Client: The target is a bacterial putative Se/S carrier protein-like domain-containing protein.

Target sequence: MKEEQAASYGVVLFQSISGALRAEKLLKKQGIDHKLIPVPRHLSSDCGVCLRFLNQNESQIRKTLSGKVEIQSICPL

Starting antibody Fv: VH: QVQLVQSGAEVKKPGASVKVSCKASGYTFTDYTINWVRQAPGQGLEWMGEIVPLIGYTYYDEKFQGRVTMTRDTSISTAYMELSRLRSDDTAVYYCARDEGPGDFSFAYWGQGTTVTVSS VL: DIQMTQSPSFLSASVGDRVTITCRASQSISNDLAWYQQKPEKAPKRLIYKASTLQSGVPSRFSGSGSGTEFTLTISSLQPEDFATYYCQQYEYDPPTFGQGTKLEIK

Consultant: Every structure and binding outcome here is predicted, and none is measured.

Client: Numbering sequentially along each chain, what does heavy-chain Tyr32 to His do?

Consultant: Tyr32, in CDR-H1, hydrogen-bonds to target Arg41. The mutant scores below the parent sequence, meaning the best design so far. It has no reliable pose, but the shorter histidine may fail to reach the arginine.

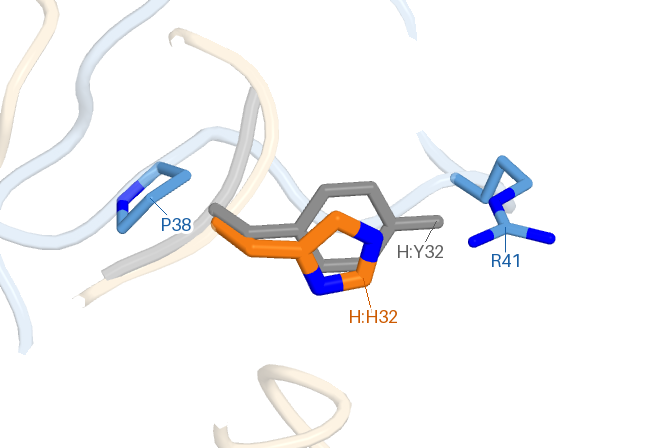
Heavy-chain Tyr32 to His near target Pro38 and Arg41, with the old side chain gray, the new one orange and target residues blue. These views use one predicted model apiece and draw its polar contacts as dashes; only those that persist from model to model count as bonds in the text.

Client: And heavy-chain Tyr32 to Arg?

Consultant: This replaces the same partner of target Arg41, and also scores below the parent sequence. Its placement is uncertain, though two neighboring positive charges would plausibly repel.

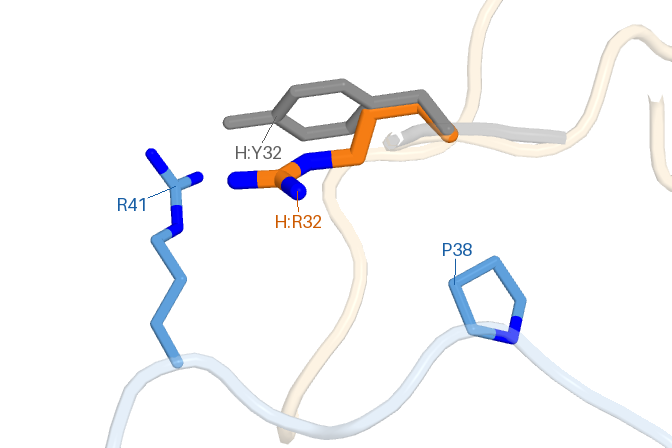
Heavy-chain Tyr32 to Arg, overlaid on the parent pose near target Pro38 and Arg41.

Client: What about heavy-chain Tyr32 to Glu with Val52 to Phe?

Consultant: Tyr32 bonds to target Arg41, while Val52, in CDR-H2, grazes target Leu36, Pro38 and Val49. The pair scores below the parent sequence, without a dependable structure. Glutamate could complement the arginine, but phenylalanine may be too bulky; their effects cannot be separated.

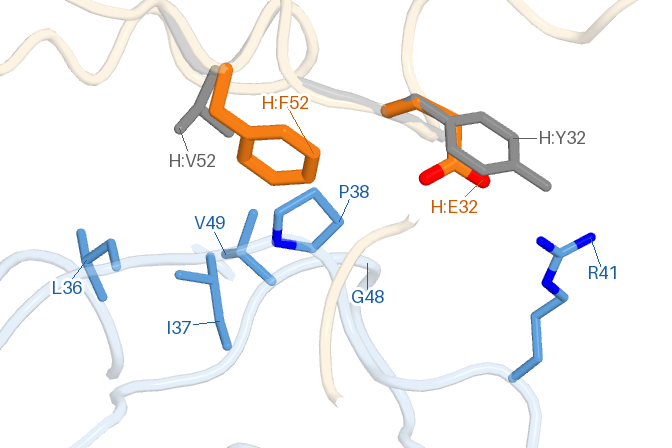
Heavy-chain Tyr32 to Glu and Val52 to Phe, overlaid on the parent pose near target Leu36, Pro38, Arg41 and Val49.

Client: How does heavy-chain Tyr59 to Asp fare?

Consultant: This CDR-H2 tyrosine lies against target Lys35 and hydrogen-bonds to the backbone of target Leu36. Aspartate scores below it. The new contacts are unclear, but despite a charge that suits lysine, aspartate is probably too short to do both jobs.

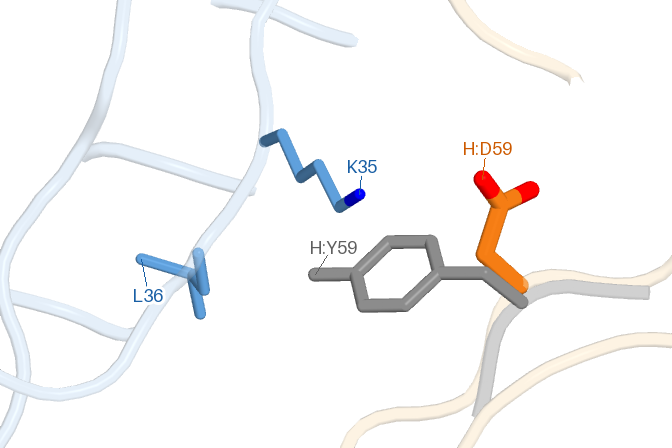
Heavy-chain Tyr59 to Asp beside target Lys35 and Leu36.

Client: Suppose heavy-chain Tyr32 to His comes with light-chain Tyr93 to Arg?

Consultant: Tyr32 bonds to target Arg41, and Tyr93, in CDR-L3, rests on target Ala7. This mutant scores below the parent sequence and cannot be placed reliably. Histidine alone is already unfavorable, so the arginine's share is unknown.

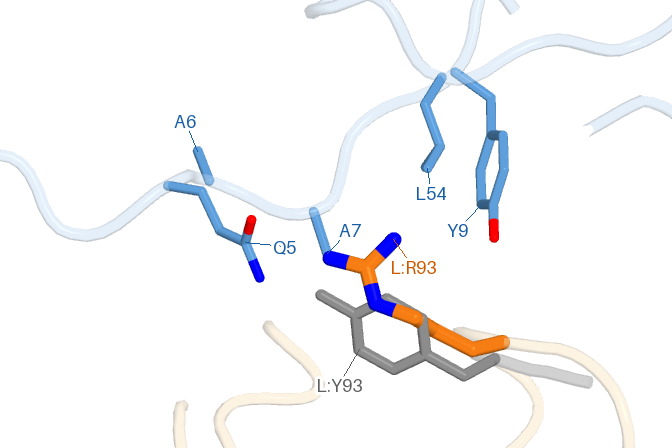
Light-chain Tyr93 to Arg, overlaid on the parent pose near target Gln5, Ala7 and Tyr9.

Client: And heavy-chain Tyr32 to Leu with Leu54 to Ser?

Consultant: Besides Tyr32's bond to target Arg41, this involves CDR-H2's Leu54, which covers target Gly48 and Val49. The result scores below the parent sequence, with no trustworthy pose. Leucine's side chain cannot hydrogen-bond and serine offers little nonpolar surface, so either could be responsible.

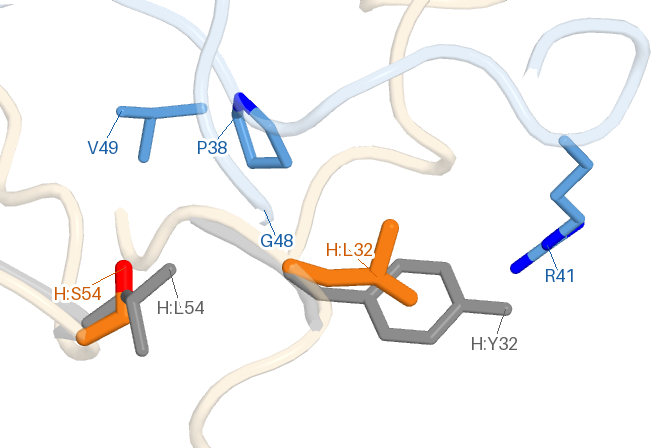
Heavy-chain Tyr32 to Leu and Leu54 to Ser near target Pro38, Arg41, Gly48 and Val49.

Client: What happens with heavy-chain Glu50 to Arg plus Tyr57 to Glu?

Consultant: Both sit in CDR-H2. Glu50 forms a salt bridge with target Lys35, and Tyr57 leans on target Leu21, Glu24 and Leu36. Together the replacements score below the parent sequence. The geometry is unresolved, but each could put like charges together, at target Lys35 and Glu24 respectively.

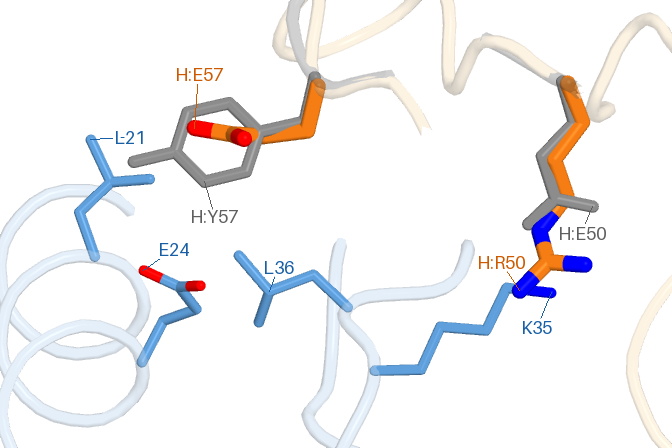
Heavy-chain Glu50 to Arg and Tyr57 to Glu, overlaid on the parent pose near target Leu21, Glu24, Lys35 and Leu36.

Client: How about heavy-chain Tyr32 to Lys with Tyr57 to Trp?

Consultant: Tyr32 meets target Arg41, and Tyr57 meets target Leu21, Glu24 and Leu36. The combination scores below the parent sequence and lacks a convincing pose. Lysine may repel the arginine, or the larger ring may fit poorly.

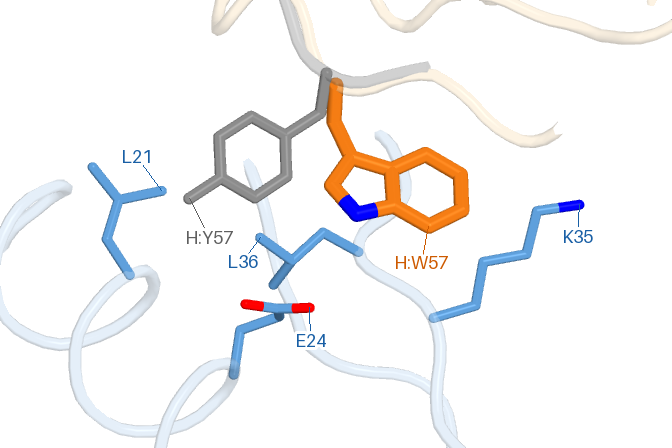
Heavy-chain Tyr57 to Trp, overlaid on the parent pose near target Leu21, Glu24 and Leu36.

Client: What of heavy-chain Leu54 to Asn with Pro102 to Phe?

Consultant: Leu54 touches target Gly48 and Val49, while Pro102, in CDR-H3, sits against target Ile37, Pro40 and Leu77. This pair scores below the parent sequence. Without a reliable structure, I can only suspect added polarity at a nonpolar patch or the loss of proline's hold on the loop's shape.

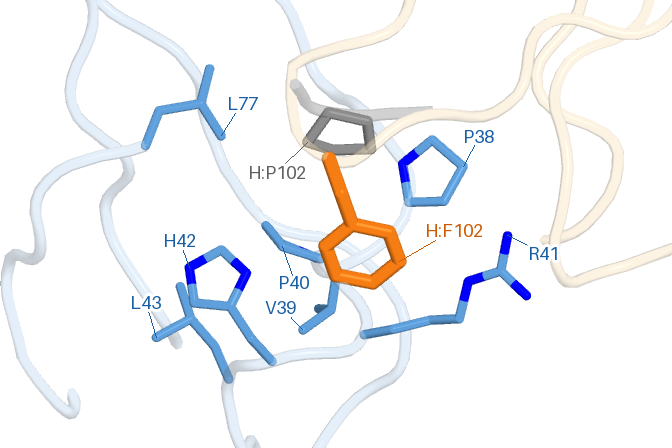
Heavy-chain Pro102 to Phe, overlaid on the parent pose near target Pro38, Pro40 and Leu77.

Client: Does heavy-chain Ile55 to Leu matter?

Consultant: Ile55, in CDR-H2, nestles among target Leu21, Leu36 and Val49. Leucine scores below it, leaving the pose uncertain. As both are equally large and nonpolar, the position of the branch probably matters.

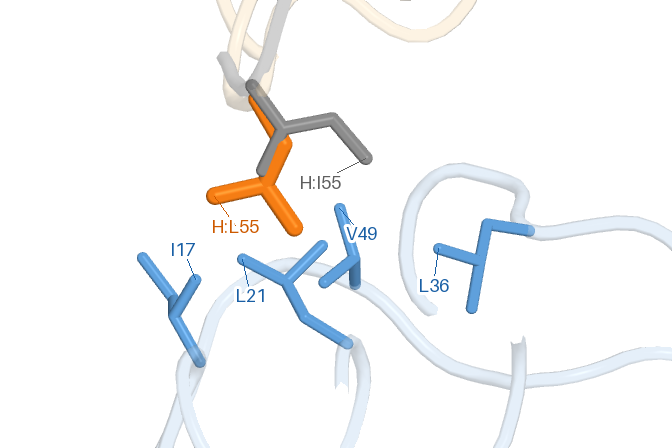
Heavy-chain Ile55 to Leu, overlaid on the parent pose near target Ile17, Leu21, Leu36 and Val49.

Client: And light-chain Asp94 to Phe?

Consultant: This CDR-L3 aspartate forms salt bridges with target Lys35 and Arg52. The mutant scores below the parent sequence. Its contacts cannot be assigned, but an uncharged ring cannot keep those bridges, which likely explains the drop.

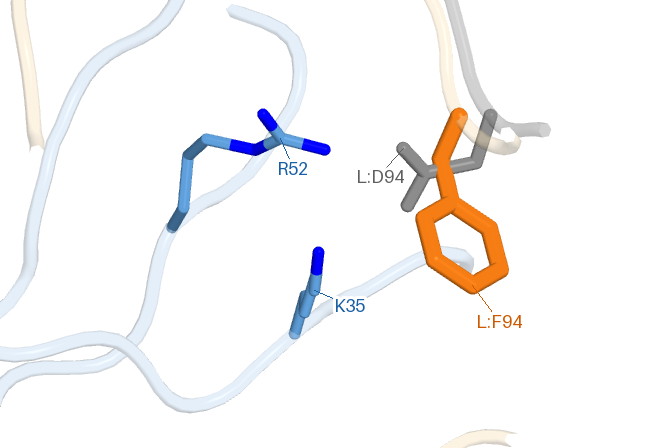
Light-chain Asp94 to Phe beside target Lys35 and Arg52.

Client: What does heavy-chain Glu50 to Lys do?

Consultant: Glu50 lies against target Lys35 and pairs with its charge. The reversal scores below the parent sequence, which is still the starting design. No firm pose emerges, but attraction presumably becomes repulsion.

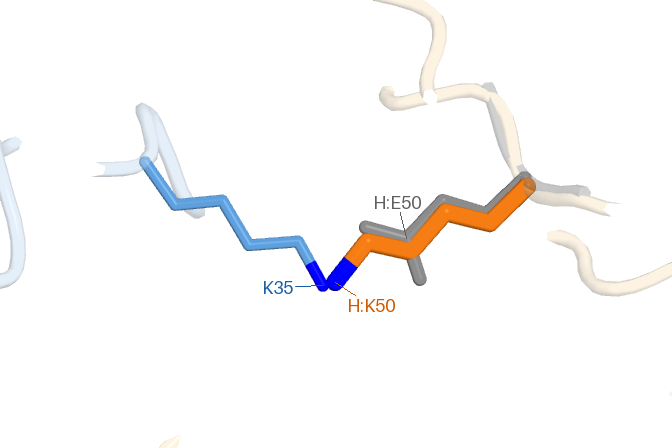
Heavy-chain Glu50 to Lys, overlaid on the parent pose beside target Lys35.

Client: How about heavy-chain Gly101 to Glu?

Consultant: Gly101, in CDR-H3, has no consistent contact with the target. The mutant scores far above the parent sequence and takes its place. Glu101 only brushes target Arg41, while heavy-chain Pro102 gains contact with target Val39 and light-chain Tyr93 leaves target Ala7. These small shifts hardly explain so large a gain. Replacing flexible glycine may steady the loop, and the negative charge may help near the arginine.

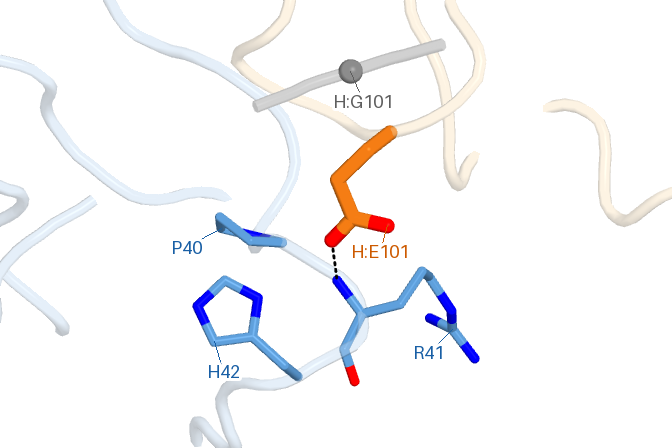
Heavy-chain Gly101 to Glu near target Pro40, Arg41 and His42.

Client: With Glu101 kept, what about heavy-chain Thr33 to Met?

Consultant: Thr33, in CDR-H1, rests on target Pro38. Methionine scores about level with it and is not kept. Met33 touches both Ile37 and Pro38 of the target, and heavy-chain Phe105 also picks up Ile37, but heavy-chain Glu50 loses its packing against target Lys35. The gains and loss may cancel.

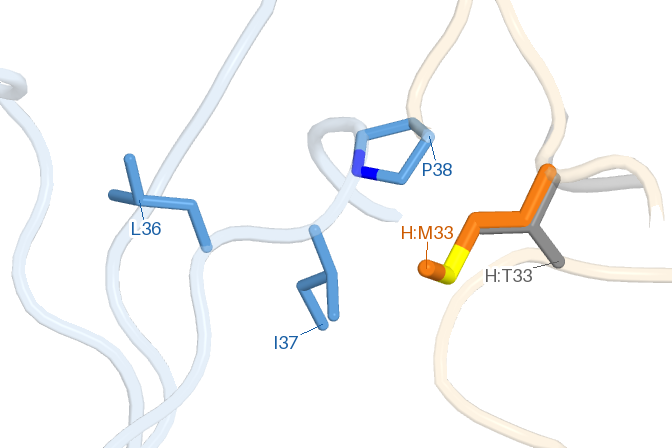
Heavy-chain Thr33 to Met near target Leu36, Ile37 and Pro38.

Client: And light-chain Asp94 to Phe in this parent sequence?

Consultant: Asp94 still bridges to target Lys35 and Arg52. Here the mutant scores far below the parent sequence, with no credible pose. Heavy-chain Glu101 apparently cannot make up for losing that charge pairing.

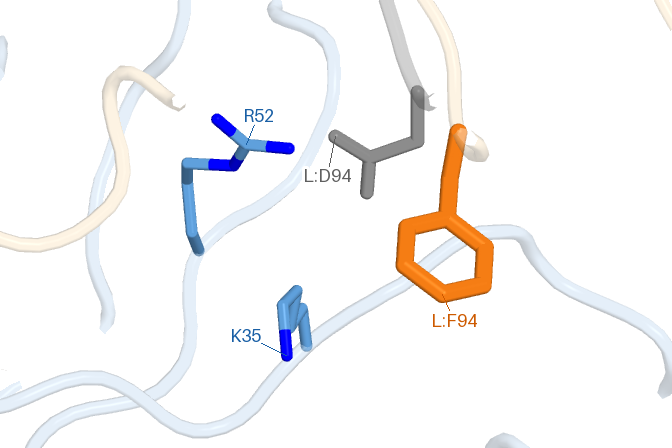
Light-chain Asp94 to Phe near target Lys35 and Arg52.

Client: What happens with heavy-chain Phe105 to Tyr?

Consultant: In the parent sequence, this CDR-H3 ring lies against target Lys35. Tyrosine scores above phenylalanine and is carried forward. It hydrogen-bonds to that lysine, while heavy-chain Glu101 gains a bond to the backbone of target His42 and light-chain Tyr93 returns to target Ala7. The added hydroxyl probably helps by giving the lysine a polar partner while preserving the ring.

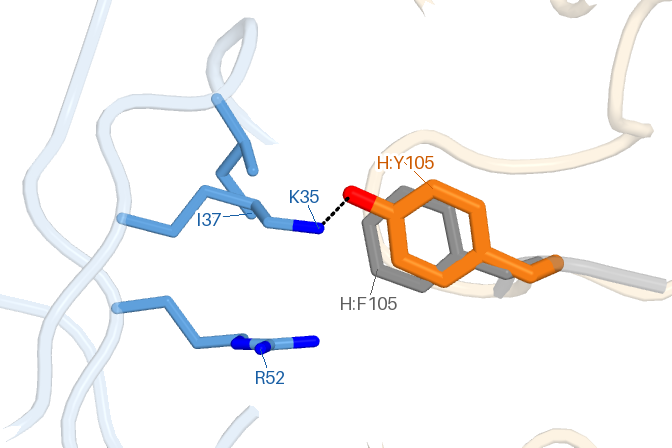
Heavy-chain Phe105 to Tyr near target Lys35, Ile37 and Arg52.

Client: And heavy-chain Thr33 to Ser with Glu101 to Gln?

Consultant: Thr33 now only skims target Pro38. Glu101 lies against target Pro40 and Arg41, hydrogen-bonding to the backbones of target Arg41 and His42 and to the histidine's side chain. The pair scores above the parent sequence, and both replacements stay.

Ser33 still skims the proline. Gln101 keeps glutamate's contacts except the His42 backbone bond, and heavy-chain Glu50 loses packing against target Lys35 but retains the salt bridge. The contacts do not account for the gain, and neither replacement can be credited alone, though position 101 seems not to need a charge.

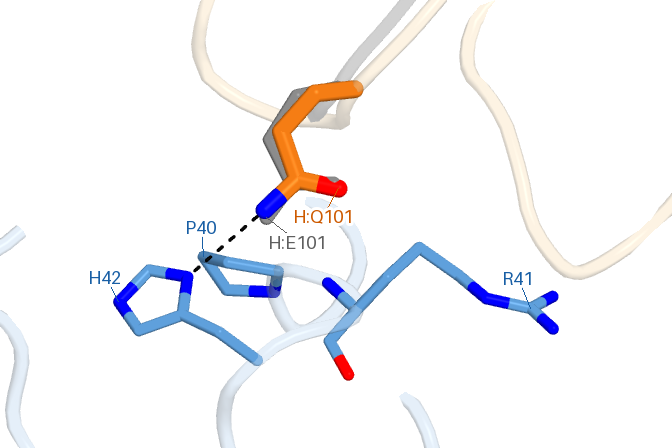
Heavy-chain Glu101 to Gln near target Pro40, Arg41 and His42.

Client: Which design is best overall?

Consultant: The one carrying heavy-chain Ser33, Gln101 and Tyr105. It scores far above the starting design, and its interface is predicted with confidence.

Its sequence: VH: QVQLVQSGAEVKKPGASVKVSCKASGYTFTDYSINWVRQAPGQGLEWMGEIVPLIGYTYYDEKFQGRVTMTRDTSISTAYMELSRLRSDDTAVYYCARDEQPGDYSFAYWGQGTTVTVSS VL: DIQMTQSPSFLSASVGDRVTITCRASQSISNDLAWYQQKPEKAPKRLIYKASTLQSGVPSRFSGSGSGTEFTLTISSLQPEDFATYYCQQYEYDPPTFGQGTKLEIK

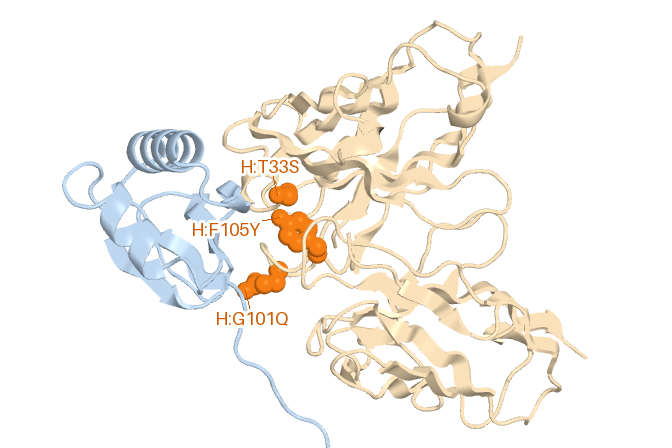
The final complex, with the target pale blue, the antibody pale orange and side chains that differ from the start as orange spheres.

Client: So what does this target want from a binder?

Consultant: The predictions favor acidic and polar partners around target Lys35: heavy-chain Glu50 and Tyr105, plus light-chain Asp94, which also pairs with target Arg52. Heavy-chain Tyr59 supplies a ring against that lysine and a bond to the target Leu36 backbone.

For the target's nonpolar patch around Ile17, Leu21, Leu36, Pro38 and Val49, they favor closely fitted hydrophobic side chains, as in heavy-chain Val52, Leu54, Ile55 and Tyr57. Of these, only Ile55 is varied alone.

Along the target's Pro38 to His42 stretch, they favor a long, hydrogen-bonding side chain at heavy-chain 101, next to Pro102. In the best design, heavy-chain Tyr32 rests against target Arg41 while heavy-chain Asp31 forms a salt bridge with it. Heavy-chain position 33 appears more tolerant.

They disfavor a positive charge at heavy-chain 50, a nonpolar ring at light-chain 94, and, in the heavy chain, histidine or arginine at 32, leucine at 55, aspartate at 59 and glycine at 101.